The starting design is a nanobody (VHH) that sits across several strands of its target, a STAS domain-containing protein from Amycolatopsis. All structures and outcomes here are computed predictions, and none has been measured in an experiment.

Target sequence: MSRPTKGTAVVKANGEVDLGTAPRLWDMLSQRLHGSGTTVIVNLSELEFFGATGVRVLERAQLLAEDRHTLLFVFPGECRSARRMLDLCDREALHVL

Starting design: QVQLQESGGGLVQPGGSLRLSCAASGFNVSNSNMYWVRQAPGEGREWVSVIMPKGDKKYYADSVKGRFTIARDNVKNTLYLLMDSLKSDDTAVYYCAAIIITEDDNDISLHWGQGTQVTVSS

The two are predicted to dock like this:
């Protein structure tokens, strides 16, 4: 996909992101980050829970995004656990919306 | 209705400077996450610079650090990209983009301008 309007992908996560489900989030993000787009947005707003393992996945995804010259944004929305986890971690590494 | 209109592109010699503008309507630039992306003909897209409202955070791709500056003018509701020390590798169509959080804070909408051509040639 080389058209500008197709350069952005949104990964919307649902349910819970914990130790058991974090690998699924990583698979979703890595697929988009290896794609041809310039921008990936991780939408966490509908999650019921987002734990520390989720932050580790986002940090790995950010490193991959930098390697692929892709811009990664994280949108916690009204997911309180996501907001809390992102506030406790190094926000300089992540582009939090 | 959200609209983004880029302008200020043109032909410039290597080492020259340009200021790109992105006039916004339907939302306030001061409260928005905005960025610039460029695409050379036949090439992939490359993000250039990001400005985020919290903490007035600005980010630049390694290829433009020290040469480009992202800025906004809240009175004119306009985003700028100030480009200095231009090189032939900077030749591309430059697009302005906005990520807008919905009124209920639970979703996002994505908006792109139509682009402005920058050509750096002797």
């Amino acid at each position: 996909m080389s058209r500008p309007t197709k350069g952005t992908a949104v990964v919307k996560a649902n349910g819970e992101v914990d130790l058991g489900t974090a690998p699924r989030l990583w698979d979703m993000l890595s697929q988009r980050l290896h794609g041809s787009g310039t921008t990936v947005i991780v939408n966490l707003s509908e999650l019921e829970f987002f734990g520390a393992t989720g932050v580790r996945v986002l940090e790995r995804a950010q490193l991959l995004a930098e390697d692929r010259h892709t811009l990664l944004f994280v949108f916690p929305g009204e997911c309180r656990s996501a907001r809390r986890m992102l506030d406790l971690c190094d926000r300089e590494a992540l582009h939090v919306l | 209705q959200v609209q983004l209109q880029e302008s200020g592109g043109g032909l410039v010699q290597p080492g020259g400077s340009l200021r790109l503008s992105c006039a916004a309507s339907g939302f306030n630039v001061s409260n928005s996450n905005m960025y610039w992306v460029r695409q050379a003909p036949g090439e992939g897209r490359e993000w250039v610079s990001v400005i985020m409202p919290k903490g007035d955070k600005k980010y630049y791709a390694d290829s433009v650090k020290g040469r480009f500056t992202i800025a906004r003018d809240n009175v004119k509701n306009t985003l700028y990209l100030l480009m200095d020390s231009l090189k032939s590798d900077d030749t591309a169509v430059y697009y302005c983009a906005a990520i807008i959080i919905t009124e209920d804070d639970n979703d996002i909408s994505l908006h792109w301008g139509q682009g402005t051509q920058v050509t750096v040639s002797s």

Numbering runs sequentially along each chain rather than by an antibody scheme, and every mutation is in the binder. The target's strands offer a hydrophobic surface of I41, L71, F73 and F75, extended by L97. The binder covers it with N33 and Y35 from CDR1, framework W47, V50 and M52 from CDR2, and I99, I101, I108 and L110 from CDR3. Binder Y35 also hydrogen-bonds to target T39, and binder D107 forms a salt bridge with target K12, while binder K54 and K57 lie near the target's similarly charged R91. This design begins as the current lead, on which each variant is built and against which it is judged.

What happens when V50T, K54L, Y59L and D105G are made together?

Result: A predicted loss. Binder T50 keeps target F73 but lets go of L71, and G105 only grazes target E78, where the aspartate packed. Binder W47, M52 and L110 also lose contacts. K54L removes a positive charge near target R91, but the thinner packing probably outweighs that relief.

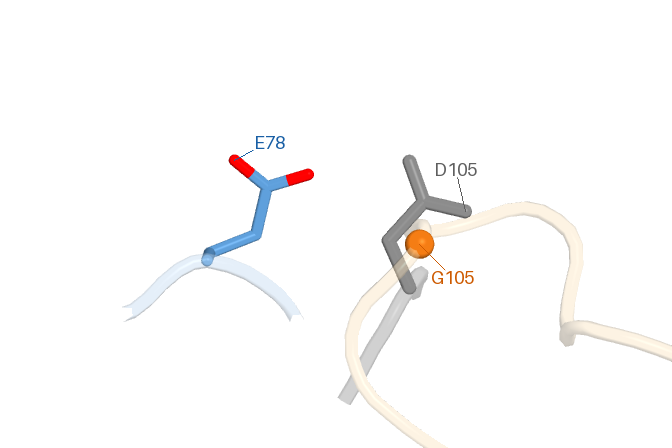
D105G beside target E78, with the old side chain in gray, the new residue in orange and the target in blue. In every panel, a dashed line is a polar contact in that particular model; the discussion ignores those that don't recur across predictions.

How does a variant with Y35W, I101D and D107F fare?

Result: The predicted loss is large, and the binder can no longer be placed reliably. In the current lead, Y35 bonds to target T39, I101 rests on target F75 and L97, and D107 pairs with target K12. A bulkier ring, a charge on a hydrophobic surface and a lost salt bridge could each contribute.

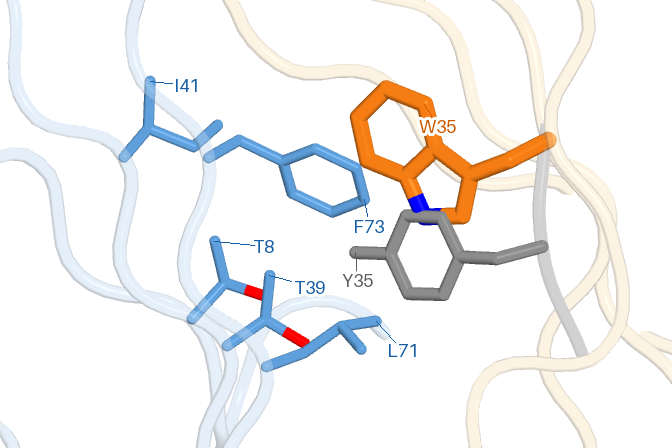
Y35W with target T8, T39, I41, L71 and F73.

What do Y35L, D104E, N106G and D107N do in combination?

Result: They bring a predicted loss. Binder L35 retains target F73 but lacks the tyrosine's bond to T39 and its contact with L71. In CDR3, G106 gives up the backbone hydrogen bond to target S45, N107 leaves target K12, and E104 makes no lasting contact. Several polar links go at once, so no single mutation can be blamed.

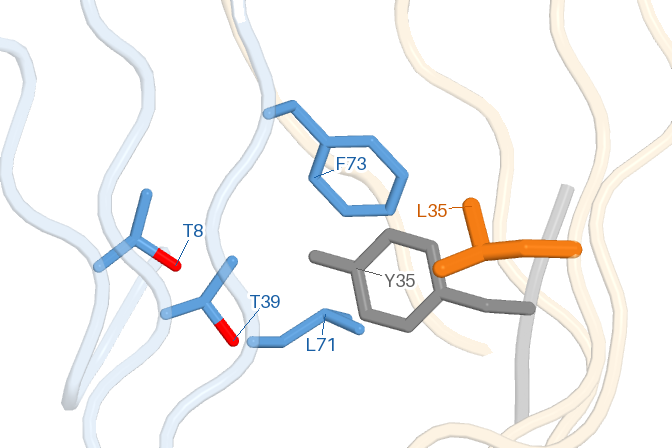
Y35L among target T8, T39, L71 and F73.

What about N106R alone?

Result: The prediction is essentially unchanged. The arginine keeps the backbone hydrogen bond to target S45 and drops the asparagine's packing against target E78, which suggests that this packing is dispensable. The mutation is not kept.

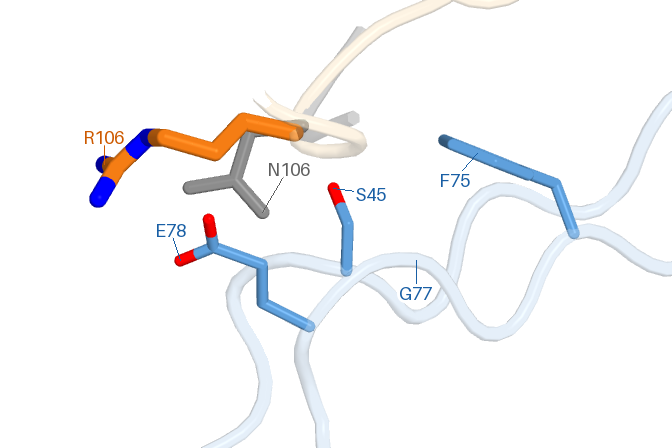
N106R near target S45, F75, G77 and E78.

Where do S32N, N33P, D105G and S109Y take the design?

Result: To a predicted loss. Binder positions 32 and 109 have no stable target contact before or after, and P33 lies against target L97 as the asparagine did. The visible change is G105 slackening contact with target E78, though glycine and proline may also alter the shapes their loops prefer.

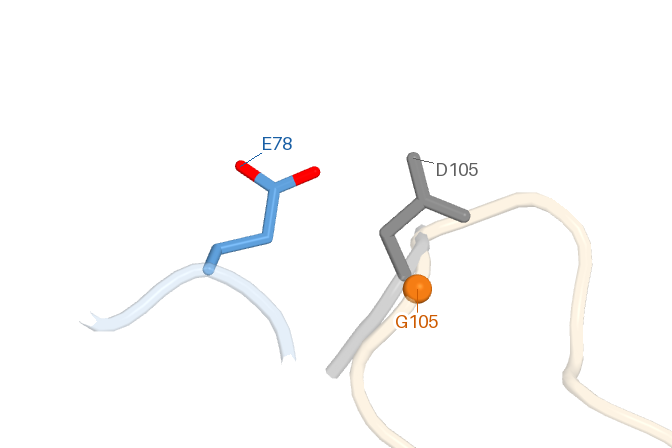
D105G next to target E78.

What follows from M52L, Y59H and I99Y?

Result: A large predicted loss, with no dependable bound arrangement. In the current lead, M52 and I99 both press on target F73 and L97, and Y59 rests on target H95. A tyrosine at 99 may be too bulky for the middle of this patch, but its effect cannot be separated from the other two mutations.

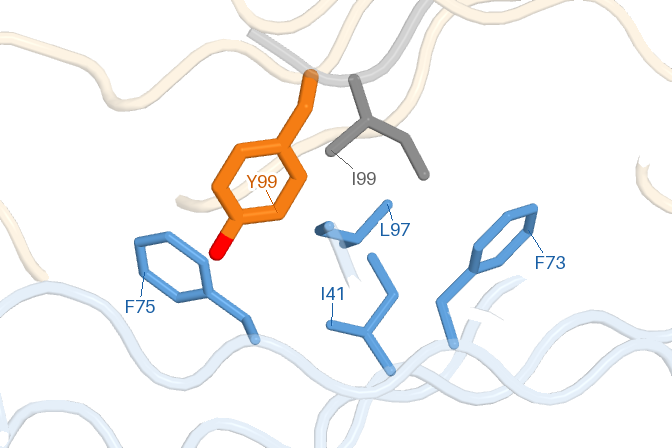
I99Y with target I41, F73, F75 and L97.

How does K57R do by itself?

Result: It comes out level with the current lead and is not kept. Where the lysine merely sat near target R91, the arginine hydrogen-bonds to the backbone of target R91 and E92 and lies against E92. The contacts do not explain why these additions bring no predicted gain.

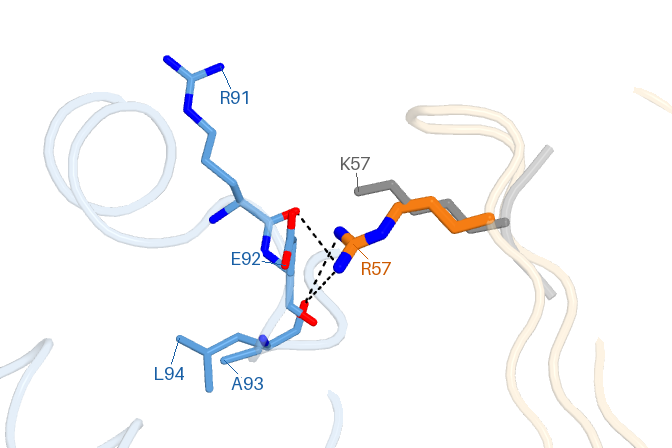
K57R alongside target R91, E92, A93 and L94.

What is the effect of N33E, K57D and L110W?

Result: This variant suffers a large predicted loss, and its position on the target becomes uncertain. Binder L110 fitted against target T8 and I41, where tryptophan may lack room. N33E puts a charge by the hydrophobic target L97, and K57D reverses one near target R91 and E92. Any of these could be responsible.

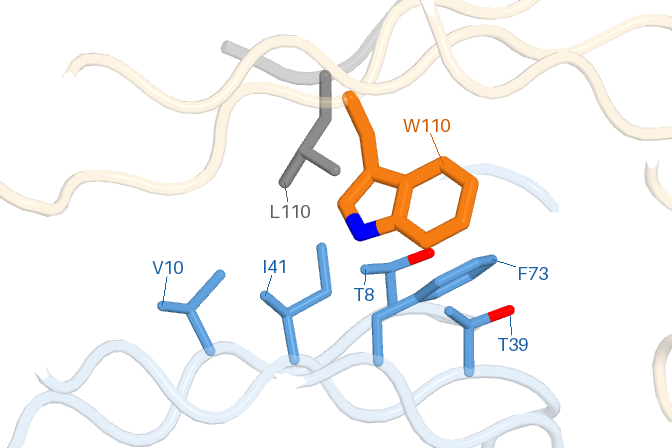
L110W, laid onto the earlier design's pose, with target T8, V10, T39, I41 and F73.

How do Y35L, Y59E, D104N and N106D compare with the current lead?

Result: There is no real predicted change, so the current lead stays. Binder L35 loses the bond to target T39 and most of its packing, and D106 loses the bond to target S45. New hydrogen bonds may compensate: binder E59 to target H95, binder K57 to the backbone of target E92, and a backbone link between binder D105 and target E78.

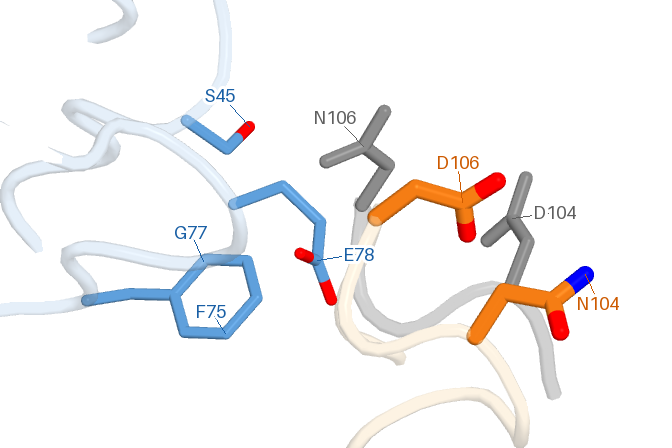
N106D and D104N near target S45, F75, G77 and E78.

What comes of Y59H, I99T and D105G?

Result: A large predicted loss leaves no trustworthy complex to inspect. Threonine is smaller and more polar than the isoleucine that spanned target I41, F73 and L97, so it plausibly covers them poorly. However, Y59H and D105G have each appeared in other losing variants and may share the blame.

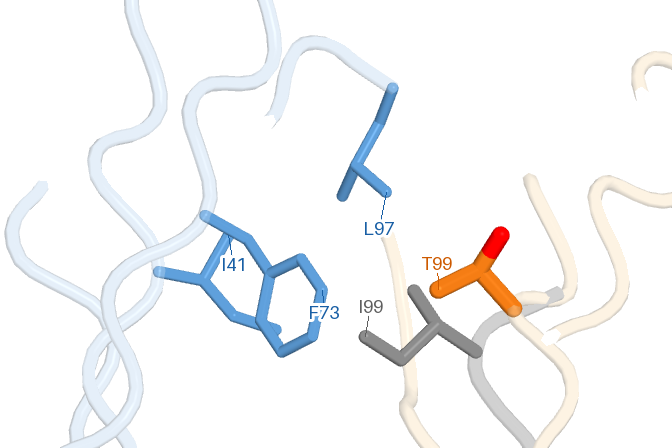
I99T with target I41, F73 and L97.

And if the mutations are I99W, D107I and I108L?

Result: The predicted loss is again large, with no reliable placement. Tryptophan may crowd the site that binder I99 filled, I107 cannot form a salt bridge with target K12, and L108 changes the shape that met target I41 and F75. All three substitutions at 99 coincide with large losses, although none is made alone.

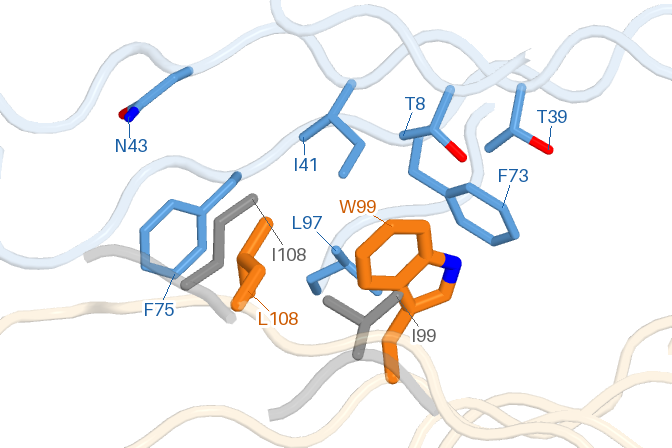
I99W and I108L with target residues including I41, F73, F75 and L97.

What does N33A do on its own?

Result: It gives a predicted gain and becomes the current lead. The asparagine packed against target L97, whereas alanine only brushes L97 and F73. Binder M52 now reaches target V96, binder Y59 bonds to the backbone of target E92, and binder K54 is no longer close to target R91. Removing a polar amide from a hydrophobic edge may let the neighboring CDR2 settle better.

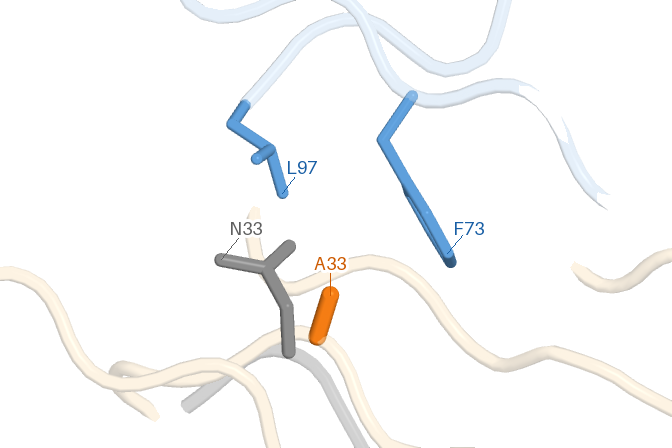
N33A beside target F73 and L97.

With A33 in place, what do D56S, K57R, N106R and I108V do?

Result: A predicted gain, and all four are carried forward. Binder R106 trades packing on target F75, G77 and E78 for backbone hydrogen bonds to N43 and S45 and a salt bridge with E46. Binder R57 lies more fully against target E92, V108 still covers target I41 and F75, and S56 makes no stable contact. Each arginine was neutral alone in the starting design, so the benefit may depend on the combination, on A33 or on the other two mutations.

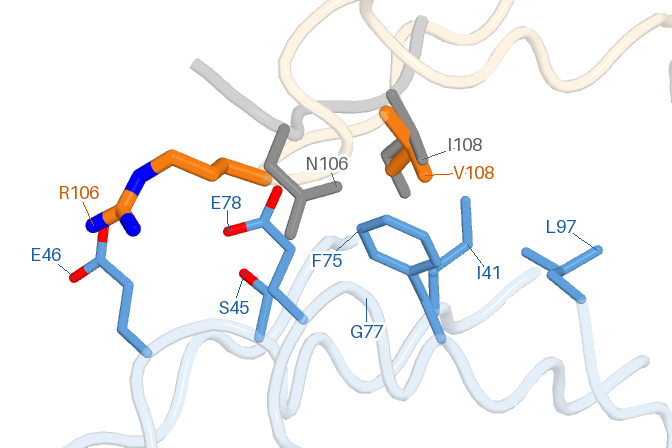
N106R and I108V with target I41, S45, E46, F75, G77, E78 and L97.

How does the current lead respond to E103P, D105H and L110D?

Result: With a predicted gain, making this variant the current lead. Binder D110 adds a hydrogen bond to target T8, which the leucine only rested against. Binder H105 sheds a negative charge near target E78, at the price of some packing and a salt bridge with target R83. P103 stays off the target but might stiffen CDR3. Binder V37 and I99 also pick up target T38 and L97, respectively. The credit cannot be divided among the mutations.

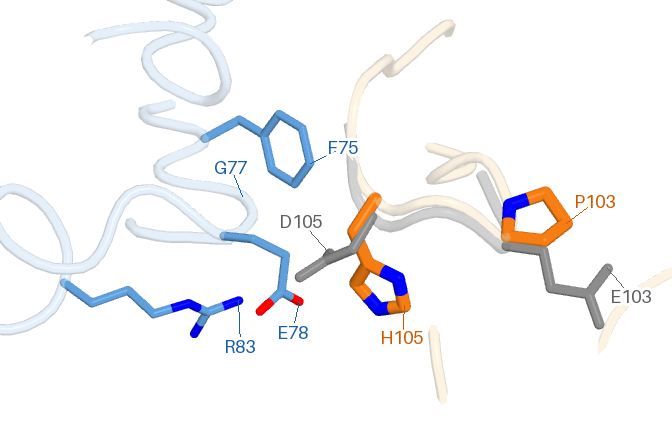
D105H and E103P with target F75, G77, E78 and R83.

What happens with M34L, R106S and D110T?

Result: The variant shows a predicted loss. Binder S106 keeps the backbone bond to target S45 but loses the N43 bond and the E46 salt bridge, and binder V37 leaves target T38. Since T110 still bonds to target T8 and position 34 has no lasting target contact, losing the arginine is the likeliest cause.

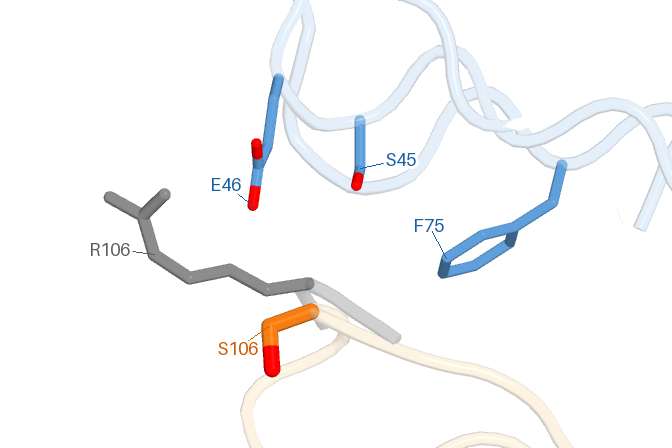
R106S near target S45, E46 and F75.

How does the single mutation R57Y fare?

Result: The prediction holds steady, and the current lead keeps R57. The tyrosine leans on target R91 instead of E92, while binder V108 gains contact with target N43. This edge position seems to accept several long side chains.

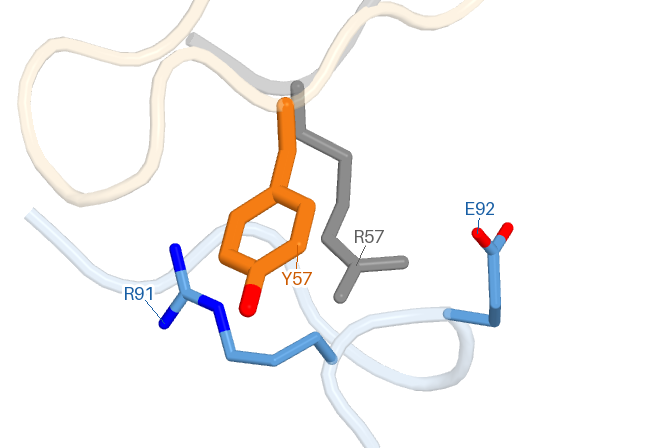
R57Y beside target R91 and E92.

What does D107N do in isolation?

Result: It makes no appreciable predicted difference and is not adopted. The salt bridge with target K12 becomes a hydrogen bond, and binder W47 gains contact with target H69. A neutral polar partner for the lysine appears sufficient here.

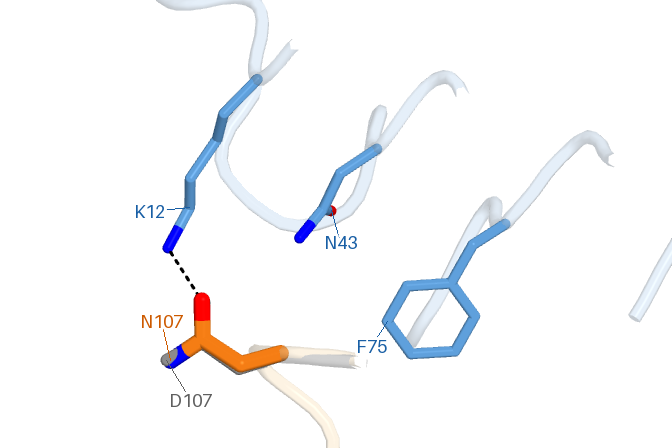
D107N with target K12, N43 and F75.

The best design overall carries N33A, D56S, K57R, E103P, D105H, N106R, I108V and L110D. It represents a large predicted gain over the start, and its interface is modelled with confidence.

Final design: QVQLQESGGGLVQPGGSLRLSCAASGFNVSNSAMYWVRQAPGEGREWVSVIMPKGSRKYYADSVKGRFTIARDNVKNTLYLLMDSLKSDDTAVYYCAAIIITPDHRDVSDHWGQGTQVTVSS

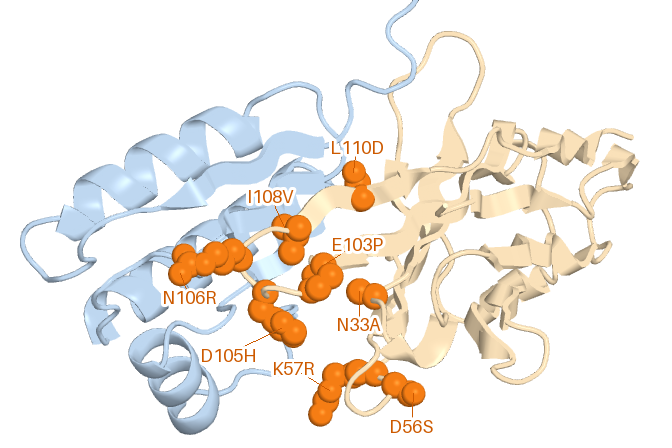
The whole final complex, with the target in pale blue, the binder in pale orange and the side chains that differ from the start as orange spheres.

What, then, does this target want from a binder?

The predictions favor close hydrophobic cover of target I41, L71, F73, F75 and L97, supplied by binder Y35, W47, V50, M52, I99, I101 and V108. Medium-sized aliphatic side chains suit the CDR3 part of this cover, and alanine does better than asparagine at binder position 33, the only gain traced to one mutation.

Around that center, they favor polar partners: binder Y35 for target T39, Y59 for the backbone of target E92, R106 for target N43, S45 and E46, aspartate or asparagine at 107 for target K12, and a small hydrogen-bonding residue at 110 for target T8. Binder position 57 is more forgiving.

The predictions argue against replacing binder I99 with an aromatic or polar residue, placing acids at 33 or 101 beside the hydrophobic patch, and putting tryptophan at 35 or 110 or glycine at 105. These cautions all come from variants with several mutations, so each remains an inference.